Shaping a Minibinder Against a Glaciimonas Phosphatase

The target is a protein-tyrosine-phosphatase from an unclassified Glaciimonas, possibly one domain of it: MINTILVLCLGNICRSPMAEGLFKQALPEKKIFSAGITAMVGHPADPFTIEILQQRGIDISEHRGQGLVSWMVSQADLIMTMDIAQKQYVEQKYPSAKGKVFRLGEYANSDIADPYRKDKAAFEQSYTLINAGVEEWVKRLHKIEQPVRPVKKAAHE

The starting binder has 84 residues: GDEYEGLSSDELKKELMRALVEVASNPDEIDRFEEEYDRENRRLNEEMYREHGESYGEPSEEMDRYIDELLRALIRLAKRYLSQ

Modelled complex:
Amino acid sequence: MINTILVLCLGNICRSPMAEGLFKQALPEKKIFSAGITAMVGHPADPFTIEILQQRGIDISEHRGQGLVSWMVSQADLIMTMDIAQKQYVEQKYPSAKGKVFRLGEYANSDIADPYRKDKAAFEQSYTLINAGVEEWVKRLHKIEQPVRPVKKAAHE
Amino acid sequence: GDEYEGLSSDELKKELMRALVEVASNPDEIDRFEEEYDRENRRLNEEMYREHGESYGEPSEEMDRYIDELLRALIRLAKRYLSQ
Repeated sequence: MINTILVLCLGNICRSPMAEGLFKQALPEKKIFSAGITAMVGHPADPFTIEILQQRGIDISEHRGQGLVSWMVSQADLIMTMDIAQKQYVEQKYPSAKGKVFRLGEYANSDIADPYRKDKAAFEQSYTLINAGVEEWVKRLHKIEQPVRPVKKAAHE
Repeated sequence: GDEYEGLSSDELKKELMRALVEVASNPDEIDRFEEEYDRENRRLNEEMYREHGESYGEPSEEMDRYIDELLRALIRLAKRYLSQ
């Protein structure tokens, strides 16, 4: 059972808050949070990230960047990263996390580039990739967590 | 000047992640590095807040320069641990 999902990026202002918002909307019963490897601590999410999510009814105006710390890794059942370098870093720094760290774009075999300081079109492209990753992970989580259908009762003598 | 002064923001981020992965592969250094890394990151973020106050988080060329300075400082810290 996956109850807690941690989403990581570098700064925790562009990509991981976007993914966090989308996961919370899709999985309201789960604990979802995000952090940065080089976090802009106390910084709000990027204005473009806020705008794009607001257009989808998701309000992250209260988000503030926070740094990745060991208790977050321990608490998470699943850890999402934006690229392979972030995955490698987390697995090496926190060996206990091996087996629960995956790229958000894992199933498309894609890394999700940092849109920071680029135009809104770059943020829209990141959104497209992030949302596709979130949808794919949500589908897989629902499939794994589906109740097992009752086994047809065998006739007993 | 500095080897990292001419790098774009994207290049700085790639260089930082490369250095972090390499430092993390050395278990003897990771605990000391983590303490210094977190302290330096916090120090630079506090400096940015002090300089910007209520406008903290708004896009600007000055904020962009502070972020690049943060990236360079963290890269230099990581490189120090790699060079021993």

The site combines a helical face of the target, including Y89, Q92 and K93, with loops carrying L10, I37 through P44, and D114 through K118. Every structure and binding effect here is computed, not measured. Mutations always refer to the binder, and each mutant is compared with the parent, the best design so far.

In the starting binder, L20 rests against target Y89, and N41 hydrogen-bonds to the backbone of target A39. Is the predicted effect of L20E+N41L positive, negative, or null? Negative, with no reliable pose emerging. A charge replaces a hydrophobic contact and leucine cannot make asparagine's hydrogen bond, so either could be responsible.

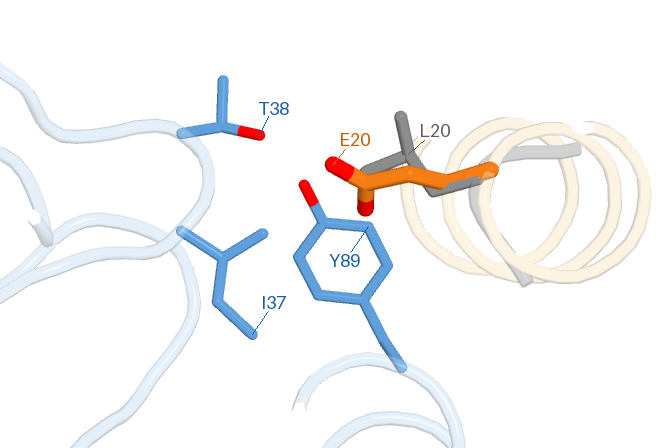
L20E overlaid on the parent's pose near target I37, T38 and Y89, with the old side chain gray, the new one orange and target residues blue. Each close-up shows one of several predicted models, with close polar atoms joined by dashes; the text counts only contacts that most of the models share.

Is predicted binding gained or reduced with L20Y alone, which puts a ring where leucine meets target Y89? Greatly reduced. The binder cannot be placed with confidence, suggesting that this spot does not suit a bulky, polar-tipped side chain.

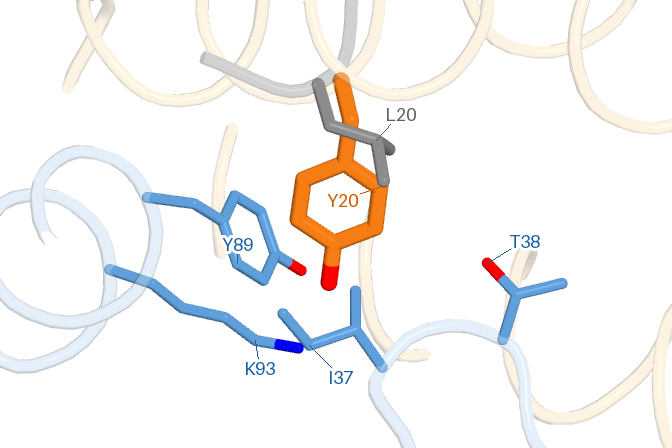
L20Y overlaid on the parent's pose, with target I37, T38, Y89 and K93.

Binder Y37 hydrogen-bonds to target T38, while I67 lies against target M40 and Y116. Would Y37L+I67V be expected to raise or lower binding? Raise it, most likely, and this mutant becomes the parent. L37 only grazes target Y89, V67 keeps both partners, and binder N41 now reaches target T38. Smaller side chains may let the surfaces settle together.

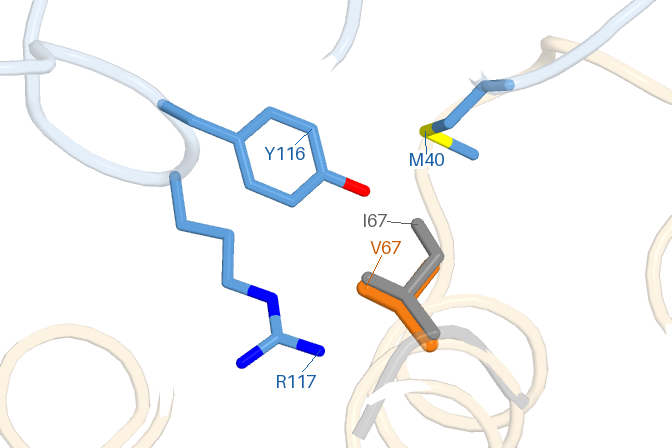
I67V beside target M40, Y116 and R117.

Binder E34 forms a salt bridge with target K93 and a hydrogen bond with target Y94; P59 sits on target P47. True or false: E34D+P59A would cost the binder some predicted binding. False; binding stays about level, and the parent stands. D34 keeps the salt bridge without the hydrogen bond, and A59 has no steady contact. Both mutations could be neutral, or they could cancel.

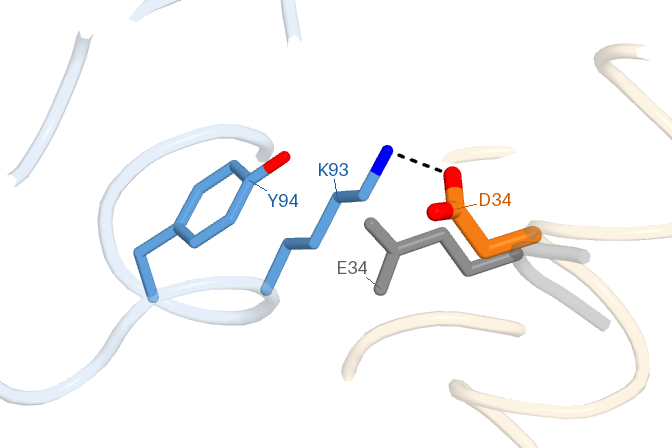
E34D with target K93 and Y94.

Binder M17 nestles among target L10, I37, A85, Q86 and Y89, E34 pairs with target K93, and L74 touches target T38. Is the computed effect of M17F+E34K+L74Q positive, negative, or null? Strongly negative, and no dependable pose remains. A rigid ring may crowd methionine's pocket, lysine would face a like charge, and glutamine gives up a hydrophobic contact.

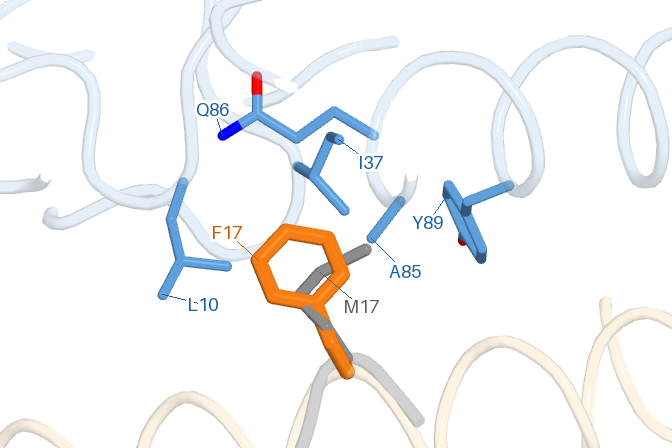
M17F among target L10, I37, A85, Q86 and Y89.

Binder S25 just brushes target Q92. Is modelled binding gained or reduced with S25K? Neither; it is essentially unchanged, so the mutation is dropped. Lysine lies against Q92, but binder N45 loses a hydrogen bond to the backbone of target V41, perhaps offsetting any benefit.

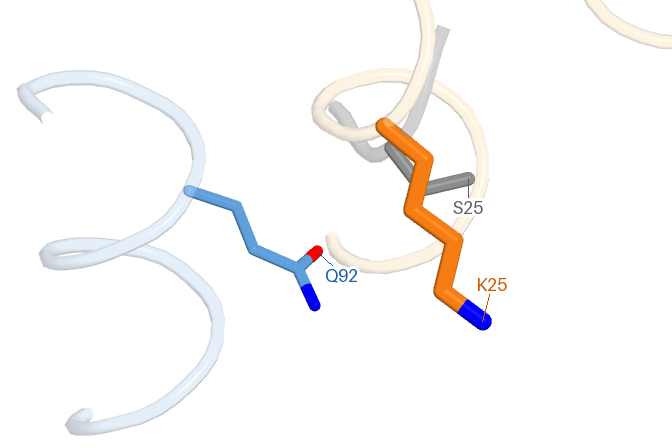
S25K next to target Q92.

Binder V21 contacts target A85, Q88 and Y89, and A24 also meets Y89. E34 holds target K93 and Y94, and N41 holds target T38 and A39. Would V21L+A24D+E34W+N41M be expected to raise or lower binding? Lower it sharply, most likely, with no credible pose. Added bulk, a charge beside Y89 and lost polar partners are all plausible causes.

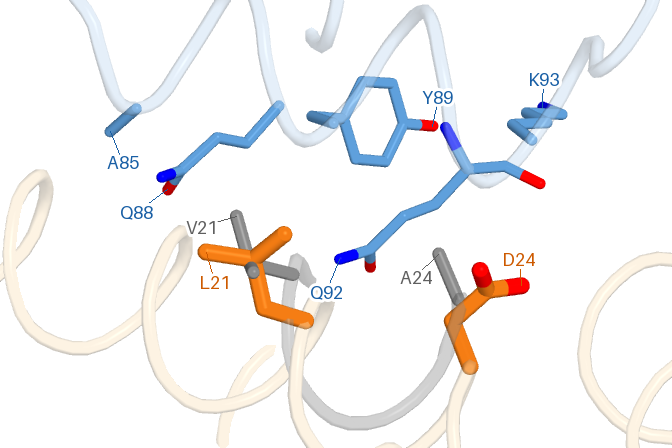
V21L and A24D facing target A85, Q88, Y89, Q92 and K93.

Return to binder E34, with its links to target K93 and Y94. True or false: E34D by itself would weaken predicted binding. False; it gains, and becomes the parent. The salt bridge survives while the Y94 hydrogen bond goes, so the contacts don't explain the gain, though a shorter side chain may have less freedom to lose. By inference, P59A cancelled this benefit earlier.

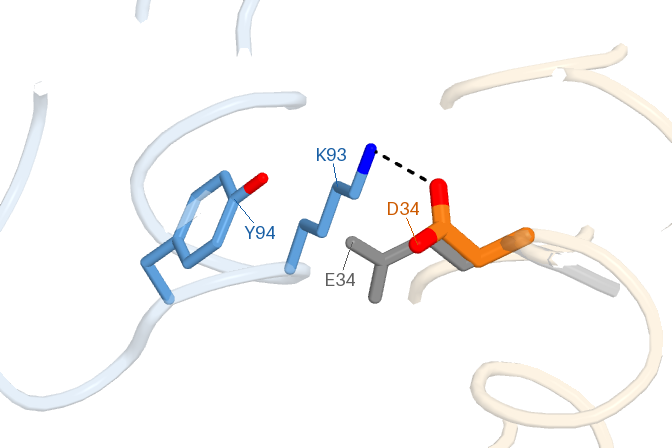
E34D alone, with target K93 and Y94.

Binder D10 pairs with target K118, I30 leans on target K93, N41 engages target T38 and A39, and G57 skims target H43 and P44. Is the predicted effect of D10Y+I30K+N41H+G57A positive, negative, or null? Heavily negative, leaving the pose uncertain. Removing a salt bridge and putting lysine beside lysine could each hurt, as could the other mutations.

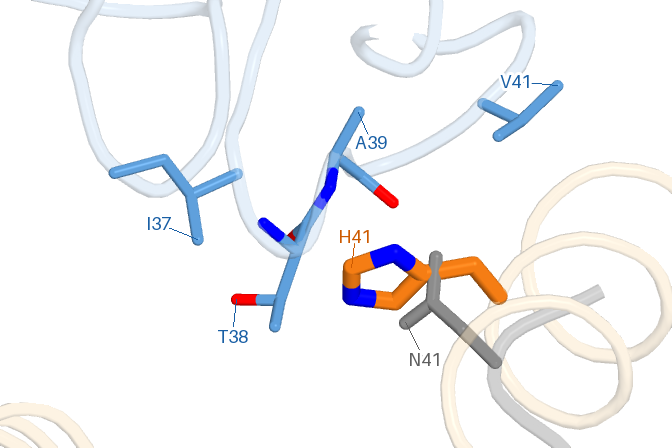
N41H overlaid on the parent's pose, with target I37, T38, A39 and V41.

D10Y+V21H+I30M alters the binder's salt bridge to target K118, its contact with target A85, Q88 and Y89, and its packing on target K93. Is computed binding gained or reduced? Much reduced, again without a trustworthy pose. D10Y is common to both of these losses, but histidine may also fit poorly in valine's place.

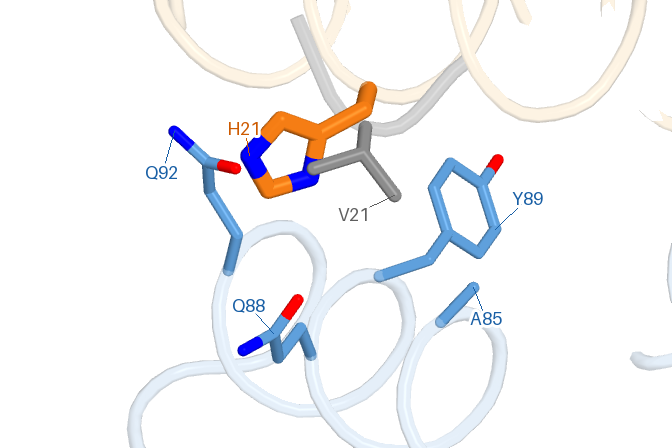
V21H facing target A85, Q88, Y89 and Q92.

Binder S25 lies at the edge of target Q92, and M63 has no steady contact. Would S25K+M63L be expected to raise or lower binding? Lower it, most likely. K25 meets Q92 and L63 grazes target H43 and Y116; binder V67 gains contact with target M40, while N41 slips off target T38. These shifts offer no clear explanation.

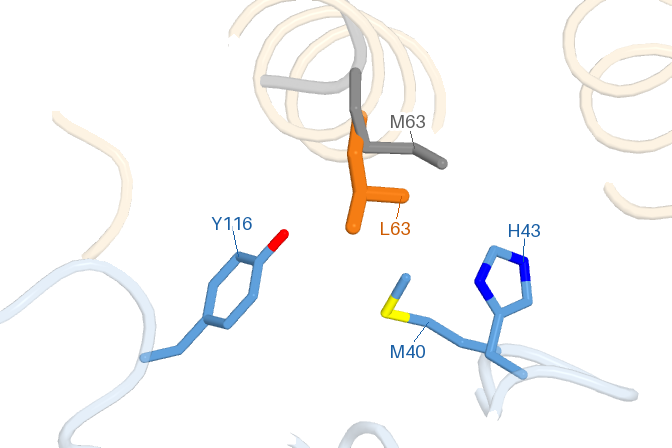
M63L near target M40, H43 and Y116.

Binder S25 still skims target Q92, H52 has no regular partner, and D64 grips target R117 through packing, a salt bridge and a backbone hydrogen bond. True or false: S25K+H52L+D64H would cost predicted binding. False; it gains, and all three carry forward. K25 and L52 add little or no contact, and H64 only packs on R117, while binder S9 gains packing on R117 and V67 on target M40. Perhaps binder D68 already satisfies that arginine's charge.

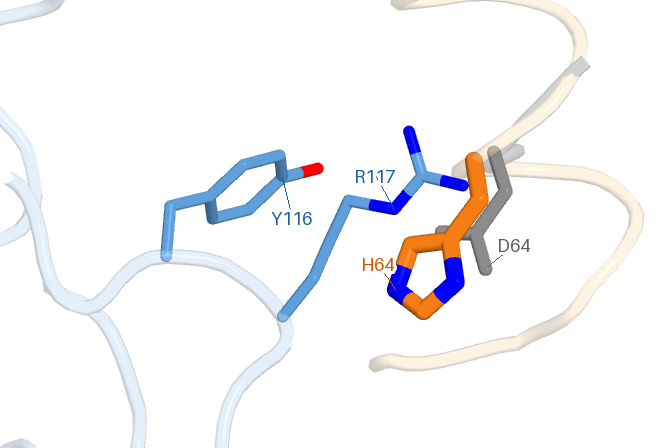
D64H beside target Y116 and R117.

Binder L20, H64 and L74 rest on target Y89, R117 and T38 respectively. Y56 lies along target G42 and H43 and hydrogen-bonds to the backbone of target V41. Is the modelled effect of L20A+Y56K+H64L+L74M positive, negative, or null? Severely negative; no pose is convincing. Shrinking L20 and removing the tyrosine ring may loosen separate anchors at once.

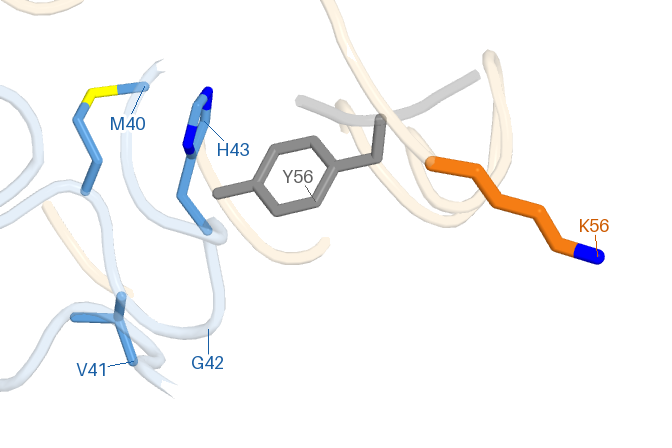
Y56K overlaid on the parent's pose, with target M40, V41, G42 and H43.

In this parent, M63 lightly touches target M40, H43 and Y116, and L70 has no steady contact. Is predicted binding gained or reduced with M63L+L70K? Gained, giving a new parent. L63 stays peripheral, while K70 hydrogen-bonds to the backbone of target T38 and A39. Lysine's amine suits exposed carbonyls, a plausible reason, although L70K is never tested alone.

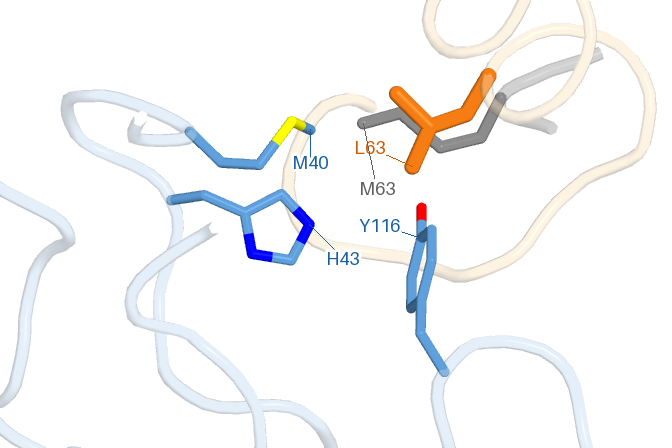
M63L with target M40, H43 and Y116.

Binder L16 grazes target L10 and T38, A24 sits against target Y89 and Q92, and P59 against target P47. Would L16F+A24G+P59T be expected to raise or lower binding? Lower it considerably, most likely. F16 packs against both neighbors, but G24 and T59 keep only faint contacts, and binder M17 loses target L10, I37 and Y89. The ring may push M17 out of place, and glycine may weaken the helix.

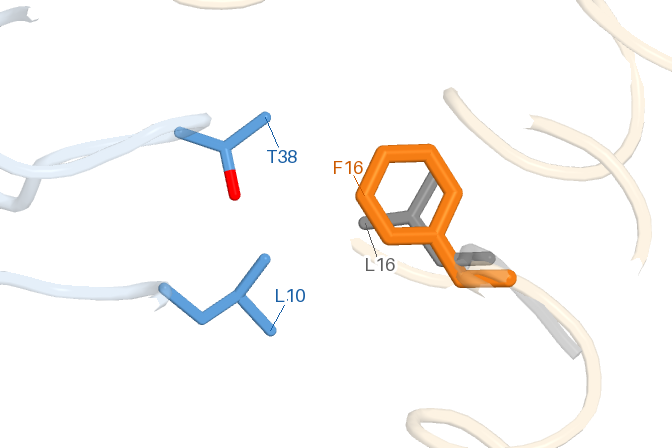
L16F against target L10 and T38.

Binder S55 sits in a loop with no steady target contact. True or false: S55K would cost predicted binding. False; binding is about the same, and the parent is kept. Lysine finds no partner either, which probably explains the indifference.

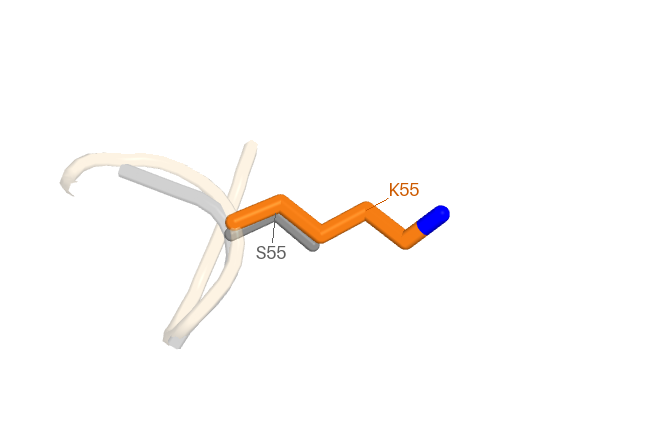
S55K, with no target residue close enough to draw.

Binder A24 contacts target Y89 and Q92, whereas L7, D38 and L44 have no lasting contact. Is the predicted effect of L7M+A24S+D38N+L44F positive, negative, or null? Positive, and all four are kept. S24 retains the packing and adds a hydrogen bond to Q92, as does the backbone of binder V21. The other mutated residues still lack contacts, so serine is a tempting but unproven explanation.

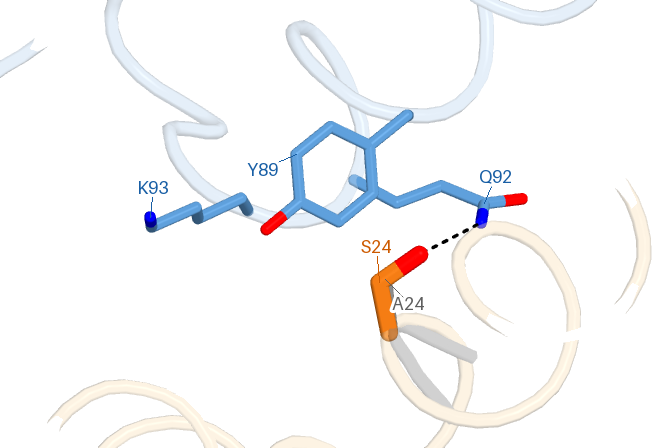
A24S with target Y89, Q92 and K93.

This mutant is the best overall, predicted to bind far better than the start, with a confidently modelled interface. It carries L7M+A24S+S25K+E34D+Y37L+D38N+L44F+H52L+M63L+D64H+I67V+L70K.

Its sequence is: GDEYEGMSSDELKKELMRALVEVSKNPDEIDRFDEELNRENRRFNEEMYRELGESYGEPSEELHRYVDEKLRALIRLAKRYLSQ

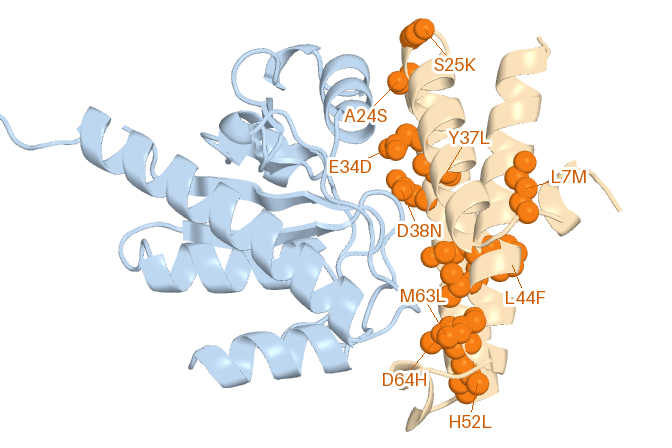
The final complex, with the target pale blue, the binder pale orange and side chains that differ from the start as orange spheres.

What does this target want? Around its Y89, the predictions favor modest hydrophobic side chains, binder M17, L20 and V21, with a small residue at binder 24, where serine can reach target Q92. They favor complementary charges: binder D34 for target K93, D10 for target K118, D68 for target R117, and K13 for target D114.

Along the target loop from T38 to H43, the favored design offers hydrogen bonds to the backbone from binder N41, N45, Y56 and K70. Binder L63 and V67 cover target M40, L74 meets target T38, and P59 rests on target P47.

The predictions argue against tyrosine at binder 20. Less certainly, since these mutations come only in combination, they disfavor bulk at binder 16, 17 and 21, lysine facing target K93, and replacing binder D10, N41, Y56 or P59.